# A Helical Minibinder Against a Flavobacteriales Outer Membrane Protein

The starting design was a 70-residue minibinder, two helices joined by an acidic loop, and it had no reliable pose on its target, an outer membrane protein from Flavobacteriales containing a beta-barrel domain. Every structure and binding effect described here was computed, not measured.

Target sequence: MKTKYIFALIMMTFLSGISQAQLTVHKMVHVGYVYQNQSFAELGGRLLFLNNDDVIYRLGVAGMMGNANGKFAVMPKVQGDILLNFQRNVDLYHSFYFLAGAEATTKYIAPKAGVTLFGLLDLTGGYAFPIDNEGINGKKLKGLNINFTLNLPIVLIHDLLN

Starting binder: DPEKEMLEVQLIVSIILAIITYELIEDLKKDIEEDDEEDEEDYIILTGFYKVFIFNVISAIKALIKLLQQ

Predicted starting complex, target first:
């Protein structure tokens, strides 16, 4: 099946390219919920790269955690995306962005798309292509991928704790 | 220190992406071996994955060297 590998190559190239960006960055931590054949919790961090007023690049690393087939499961995730300004006709308000990107773990790679509110609350949908036939704890990770994520700027967290 | 944090992220991401790419290479090689019909597109895709793998290995090494120089 060539379609799977063509998409995977495009996504891995995209993620590899973002990792080389050397732009001014903003730092966030995130927690999230991931549905991928079951529920996972996600905890990680993101860097936002400001390229211009209308396009923001994000790169993140995270751990996905859950209980698969009765056993605790953890896998590393890398994700990258582009945030596109939806409200071009409004002077200031970057309240709503389109999100397009990909996430990759040791078990699957998934293109995804969605929306983010203020860059703080993400809702994405995508489709996972399995990398590993064994899956995690014997559970194959394939098909519908849904993420709901809360992103918190590190500057905001520092202010709240002090 | 923004530069140090950037290099740390580059190192971690590059290592993870190299691992994922390696698994994709092995999966594709297995699928090619199980298919009796050889297809030039399969080898072009495999070459692409090897390029991505090598790119990320080099990226990780670069990041590590720069971190050690600090």

Each trial altered the binder and was compared with the best design so far, called the incumbent.

## 1. L17V

L17, in the binder's first helix, had no assignable contacts. The L17V change seemed to do nothing for predicted binding. With the smaller valine the pose remained uncertain, and the starting design stayed the incumbent.

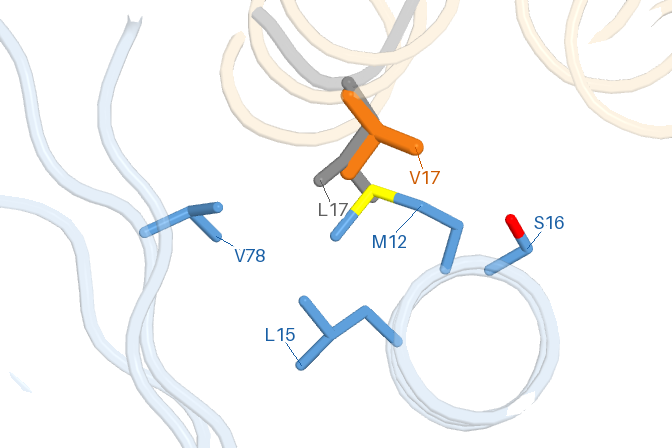
L17V beside target M12, L15, S16 and V78, with the old side chain gray, the new one orange and the target blue. Here and below, any dashes link polar atoms that lie close in one sampled model; the discussion ignores those that don't recur across predictions.

## 2. E5W and D39M

Hydrophobic residues replaced the acidic E5 in the first helix and D39 in the loop, neither with known partners. Predicted binding stayed put. Neither new side chain touched the target consistently, and both were dropped.

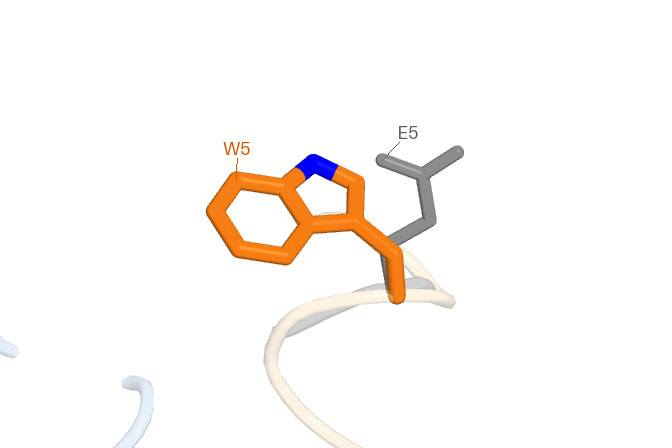
E5W, with the old binder laid onto the new pose and no target residue near enough to draw.

## 3. F55Y

A hydroxyl was added to F55, a second-helix residue with undefined contacts. In the model, the variant performed on par with the incumbent. It too lacked a dependable pose and was set aside.

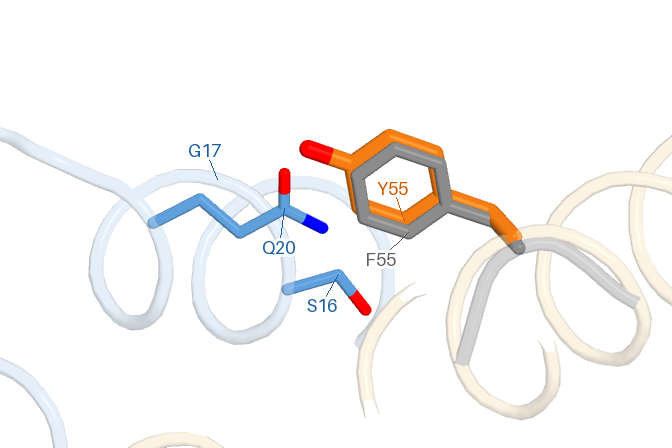
F55Y with target S16, G17 and Q20.

## 4. F55L

The same ring was exchanged for an aliphatic leucine. The predicted outcome was a wash. The binder's placement was still unresolved, so F55 stayed.

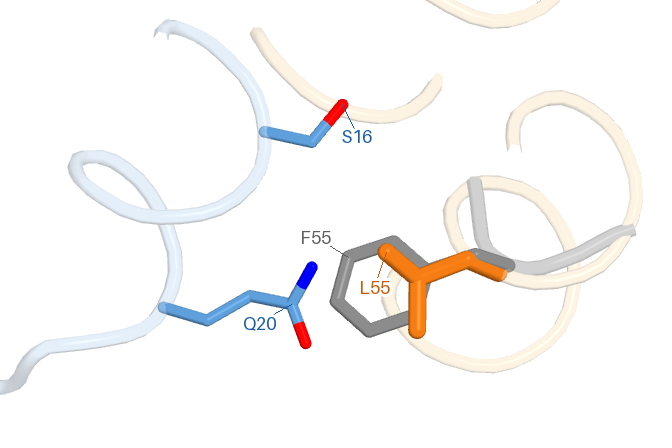
F55L with target S16 and Q20.

## 5. L17T

L17, still without defined partners, became a small, polar threonine. This appeared to leave modeled binding unaffected. No trustworthy pose emerged to explain the indifference, and leucine was retained.

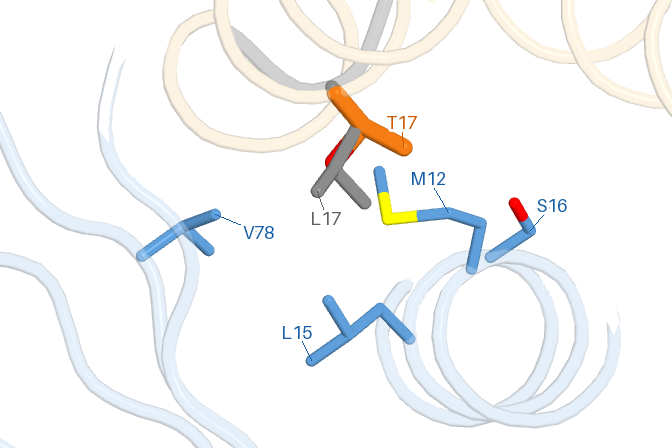
L17T with target M12, L15, S16 and V78.

## 6. I20R

A positively charged arginine replaced I20, whose surroundings on the first helix included no established target contact. The change seemed to make no difference to predicted binding and was not kept. With neither design reliably placed, the tie said little about tolerance for charge.

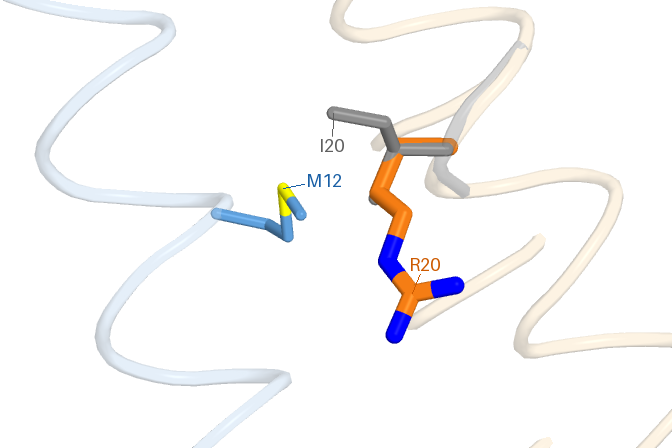
I20R near target M12, with the old binder laid onto the new pose.

## 7. S14N

S14, likewise unplaced in the first helix, became asparagine. Predicted binding went up. The binder now had a defined pose, in which N14 hydrogen-bonded to target S19. The longer amide side chain may have reached a partner that serine could not, helping to fix the helix in position. This variant became the incumbent.

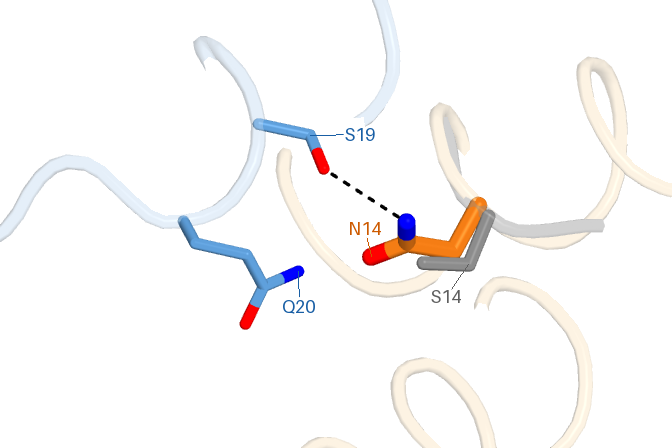
S14N with target S19 and Q20.

## 8. F49Q

F49, in the second helix, lay against target Y5, A8 and L9 and was changed to glutamine. The variant was predicted to perform better than the incumbent and replaced it.

Q49 only grazed Y5 and L9. Binder L24 also lost contact with target M12, and binder E23 came near the like-charged target D132. These contacts did not explain the gain.

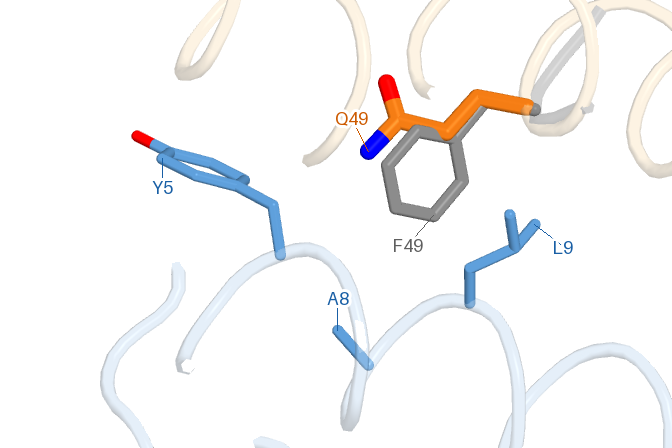
F49Q with target Y5, A8 and L9.

## 9. D27Q

D27, in the first helix, formed a salt bridge with target K4. It also packed against target Y5 and hydrogen-bonded to it through both side chain and backbone. For D27Q, the computed outcome was a gain, and the change was carried forward.

Q27 gave up the salt bridge but kept the backbone bond and leaned on target D132. Binder E23 no longer sat near D132, and binder N14 added a hydrogen bond to target Q20. Less negative charge near an acidic target loop plausibly outweighed the lost ion pair.

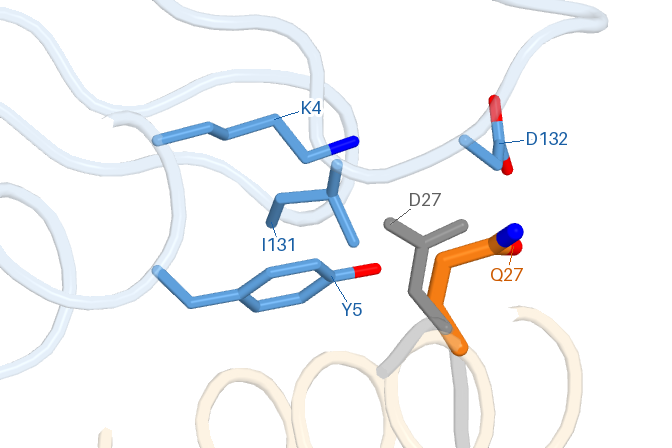
D27Q with target K4, Y5, I131 and D132.

## 10. L46F

L46, in the second helix, had no persistent target contact and became phenylalanine. Modeled binding appeared unaffected. The ring found no lasting partner either, which probably explained the tie, and L46 remained.

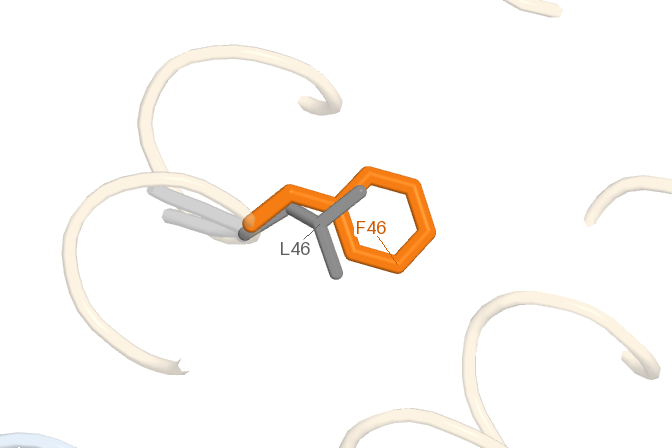
L46F, with no target residue near enough to draw.

## 11. L28M and F55W

L28, in the first helix, packed against target Y5 and hydrogen-bonded to it through the backbone, while F55 rested on target S16 and Q20. Changing them to methionine and tryptophan seemed to help predicted binding, and both entered the incumbent.

M28 preserved the leucine's contacts, and W55 extended onto target G17, although binder N14 lost its bond to Q20. A broad indole may suit the flat surface that glycine leaves on a helix, but neither change was tested alone.

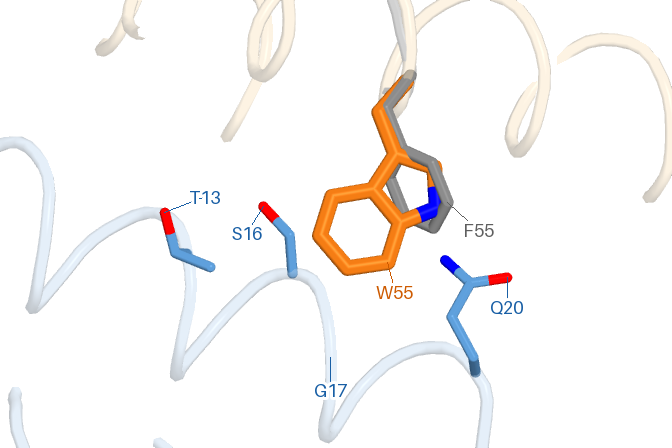
F55W with target T13, S16, G17 and Q20.

## 12. I20H

I20, now nestled among target M12, A104, T105 and T106, became histidine. Predicted binding went down sharply, and the change was rejected. The variant had no reliable pose, suggesting that this site needed nonpolar packing that a polar ring could not supply. The earlier arginine had been tried when there was no settled pose to lose.

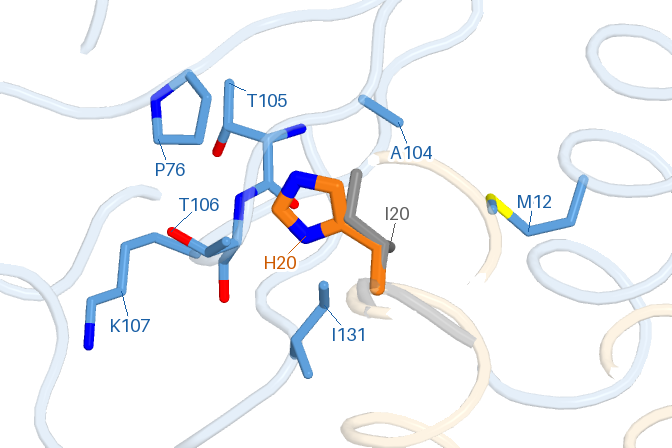
I20H, laid onto the earlier design's pose, with target M12, P76, A104, T105, T106, K107 and I131.

## 13. V13Y and N14L

V13, in the first helix, packed against target L59 and V78, and its neighbor N14 bonded to target S19. With tyrosine and leucine in their places, the variant was predicted to perform far worse than the incumbent and was discarded.

Y13 spread onto target L15, S19 and V61 and bonded to the L15 backbone, while L14 merely touched S19. Binder Q10 lost its bond to the target A21 backbone, binder L17 left target V78, and binder Q27 lost its bond to target Y5. Added bulk may have displaced the helix, or the missing amide may have loosened it; the trial could not separate these.

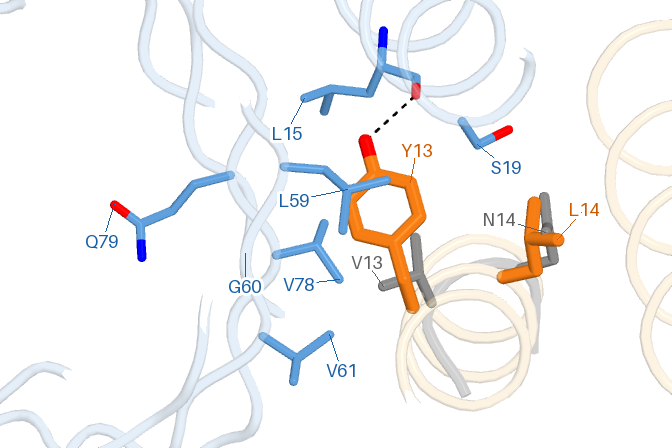
V13Y and N14L with target L15, S19, L59, G60, V61, V78 and Q79.

## 14. Q10N and I12A

Two first-helix side chains were shortened: Q10, which hydrogen-bonded to the backbone of target S19 and A21, and I12, which brushed target V61. The computed outcome was a loss, and the incumbent stood.

N10 only skimmed target S19 and L59, and A12 made no steady contact. Asparagine was probably too short to reach the backbone, though the alanine may also have contributed.

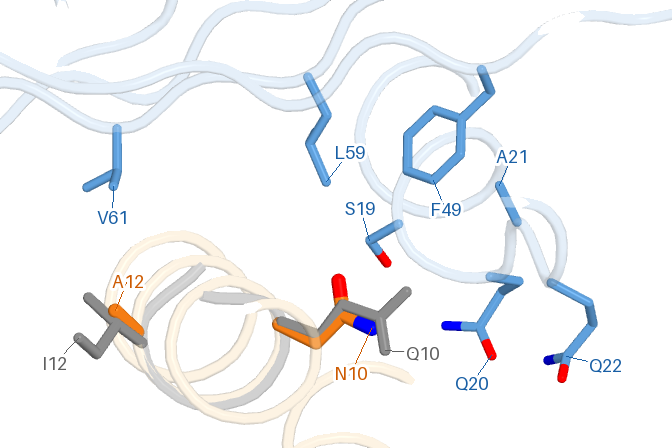
Q10N and I12A with target S19, Q20, A21, Q22, F49, L59 and V61.

## 15. L24F and V52Y

L24, in the first helix, sat against target A8, I109 and I131, and V52, in the second, against target M12. Changing them to phenylalanine and tyrosine appeared to impair modeled binding severely, and neither was kept.

F24 traded I109 for M12. Y52 packed against target L9 and M12 and hydrogen-bonded to S16 and the M12 backbone. Farther away, binder M6 left target L47, binder V13 left target V78, and binder Q10 lost its bond to target A21. The rings converging on M12 may have shifted the binder despite their new contacts.

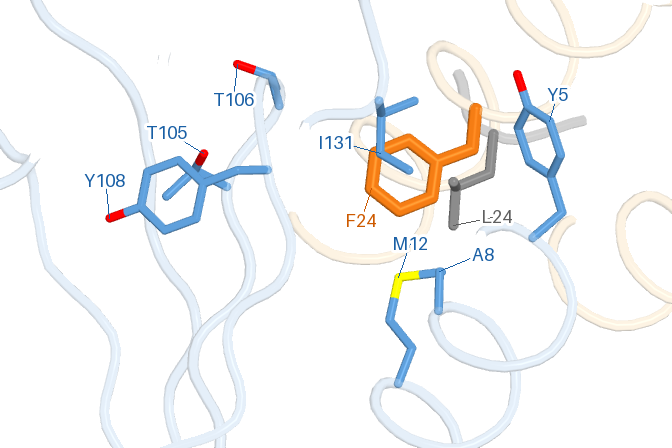
L24F with target Y5, A8, M12, T105, T106, Y108 and I131.

## 16. Q27L

Q27, which touched target D132 and bonded through its backbone to target Y5, became leucine. The change seemed to hurt predicted binding badly, so glutamine stayed. The variant lost its defined pose. A hydrocarbon side chain probably suited the charged surroundings less well than a neutral, polar amide.

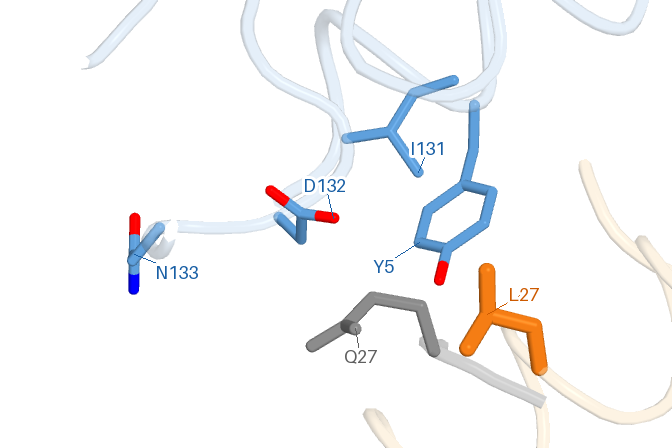
Q27L with target Y5, I131, D132 and N133.

## 17. L24Y

L24, still against target A8, I109 and I131, became tyrosine. Predicted binding stayed about level, and the incumbent was retained.

Y24 kept those contacts, touched target T106 and hydrogen-bonded to the backbone of target T105 and Y108. However, binder Q10 lost its bonds to the target backbone and binder M6 left target L47, so gains and losses may have canceled. Tolerance of this ring hinted that V52Y, or the pairing, had caused the loss in trial 15.

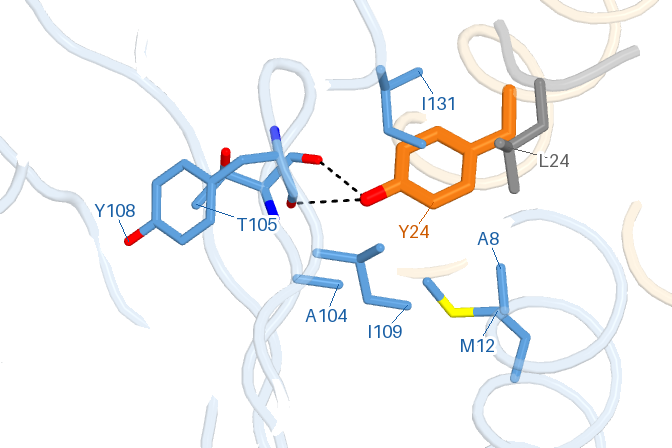
L24Y with target A8, M12, A104, T105, Y108, I109 and I131.

## What the target asks of a binder

The best design came from trial 11 and carried S14N, D27Q, L28M, F49Q and F55W. It had a confidently modeled interface and was predicted to bind far better than the starting design.

Final binder: DPEKEMLEVQLIVNIILAIITYELIEQMKKDIEEDDEEDEEDYIILTGQYKVFIWNVISAIKALIKLLQQ

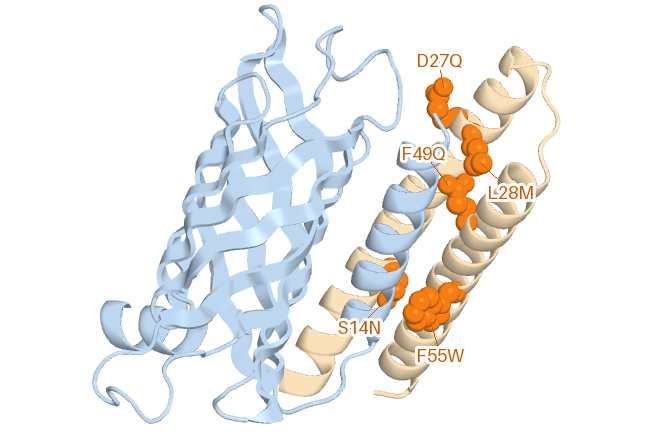
The final complex, with the target pale blue, the binder pale orange and side chains that differ from the start as orange spheres.

The predictions favored a nonpolar stripe along the binder's first helix. M6 and V9 met target L47, while V13, I16 and L17 gathered around target V78. I20 lay between target M12 and the A104–T106 segment, and L24 met target A8, I109 and I131. The second helix followed the target's N-terminal helix, with binder I45 on Y5 and I6, V52 on M12, and the large W55 over G17.

Polar groups bordered this core. The favored binder amides were Q10, long enough to reach the target backbone, N14 at target S19, and uncharged Q27 beside target D132. Binder D31, N56 and S59 hydrogen-bonded to target Y5, S16 and Q20, respectively, and binder E5 and D42 formed salt bridges with target K27 and K2.

The predictions argued against histidine at binder position 20, leucine or aspartate at 27, and phenylalanine at 49. They also disfavored the pairs V13Y with N14L, Q10N with I12A, and L24F with V52Y. Extra local contacts brought no predicted benefit when the binder's hold around Q10 was disturbed.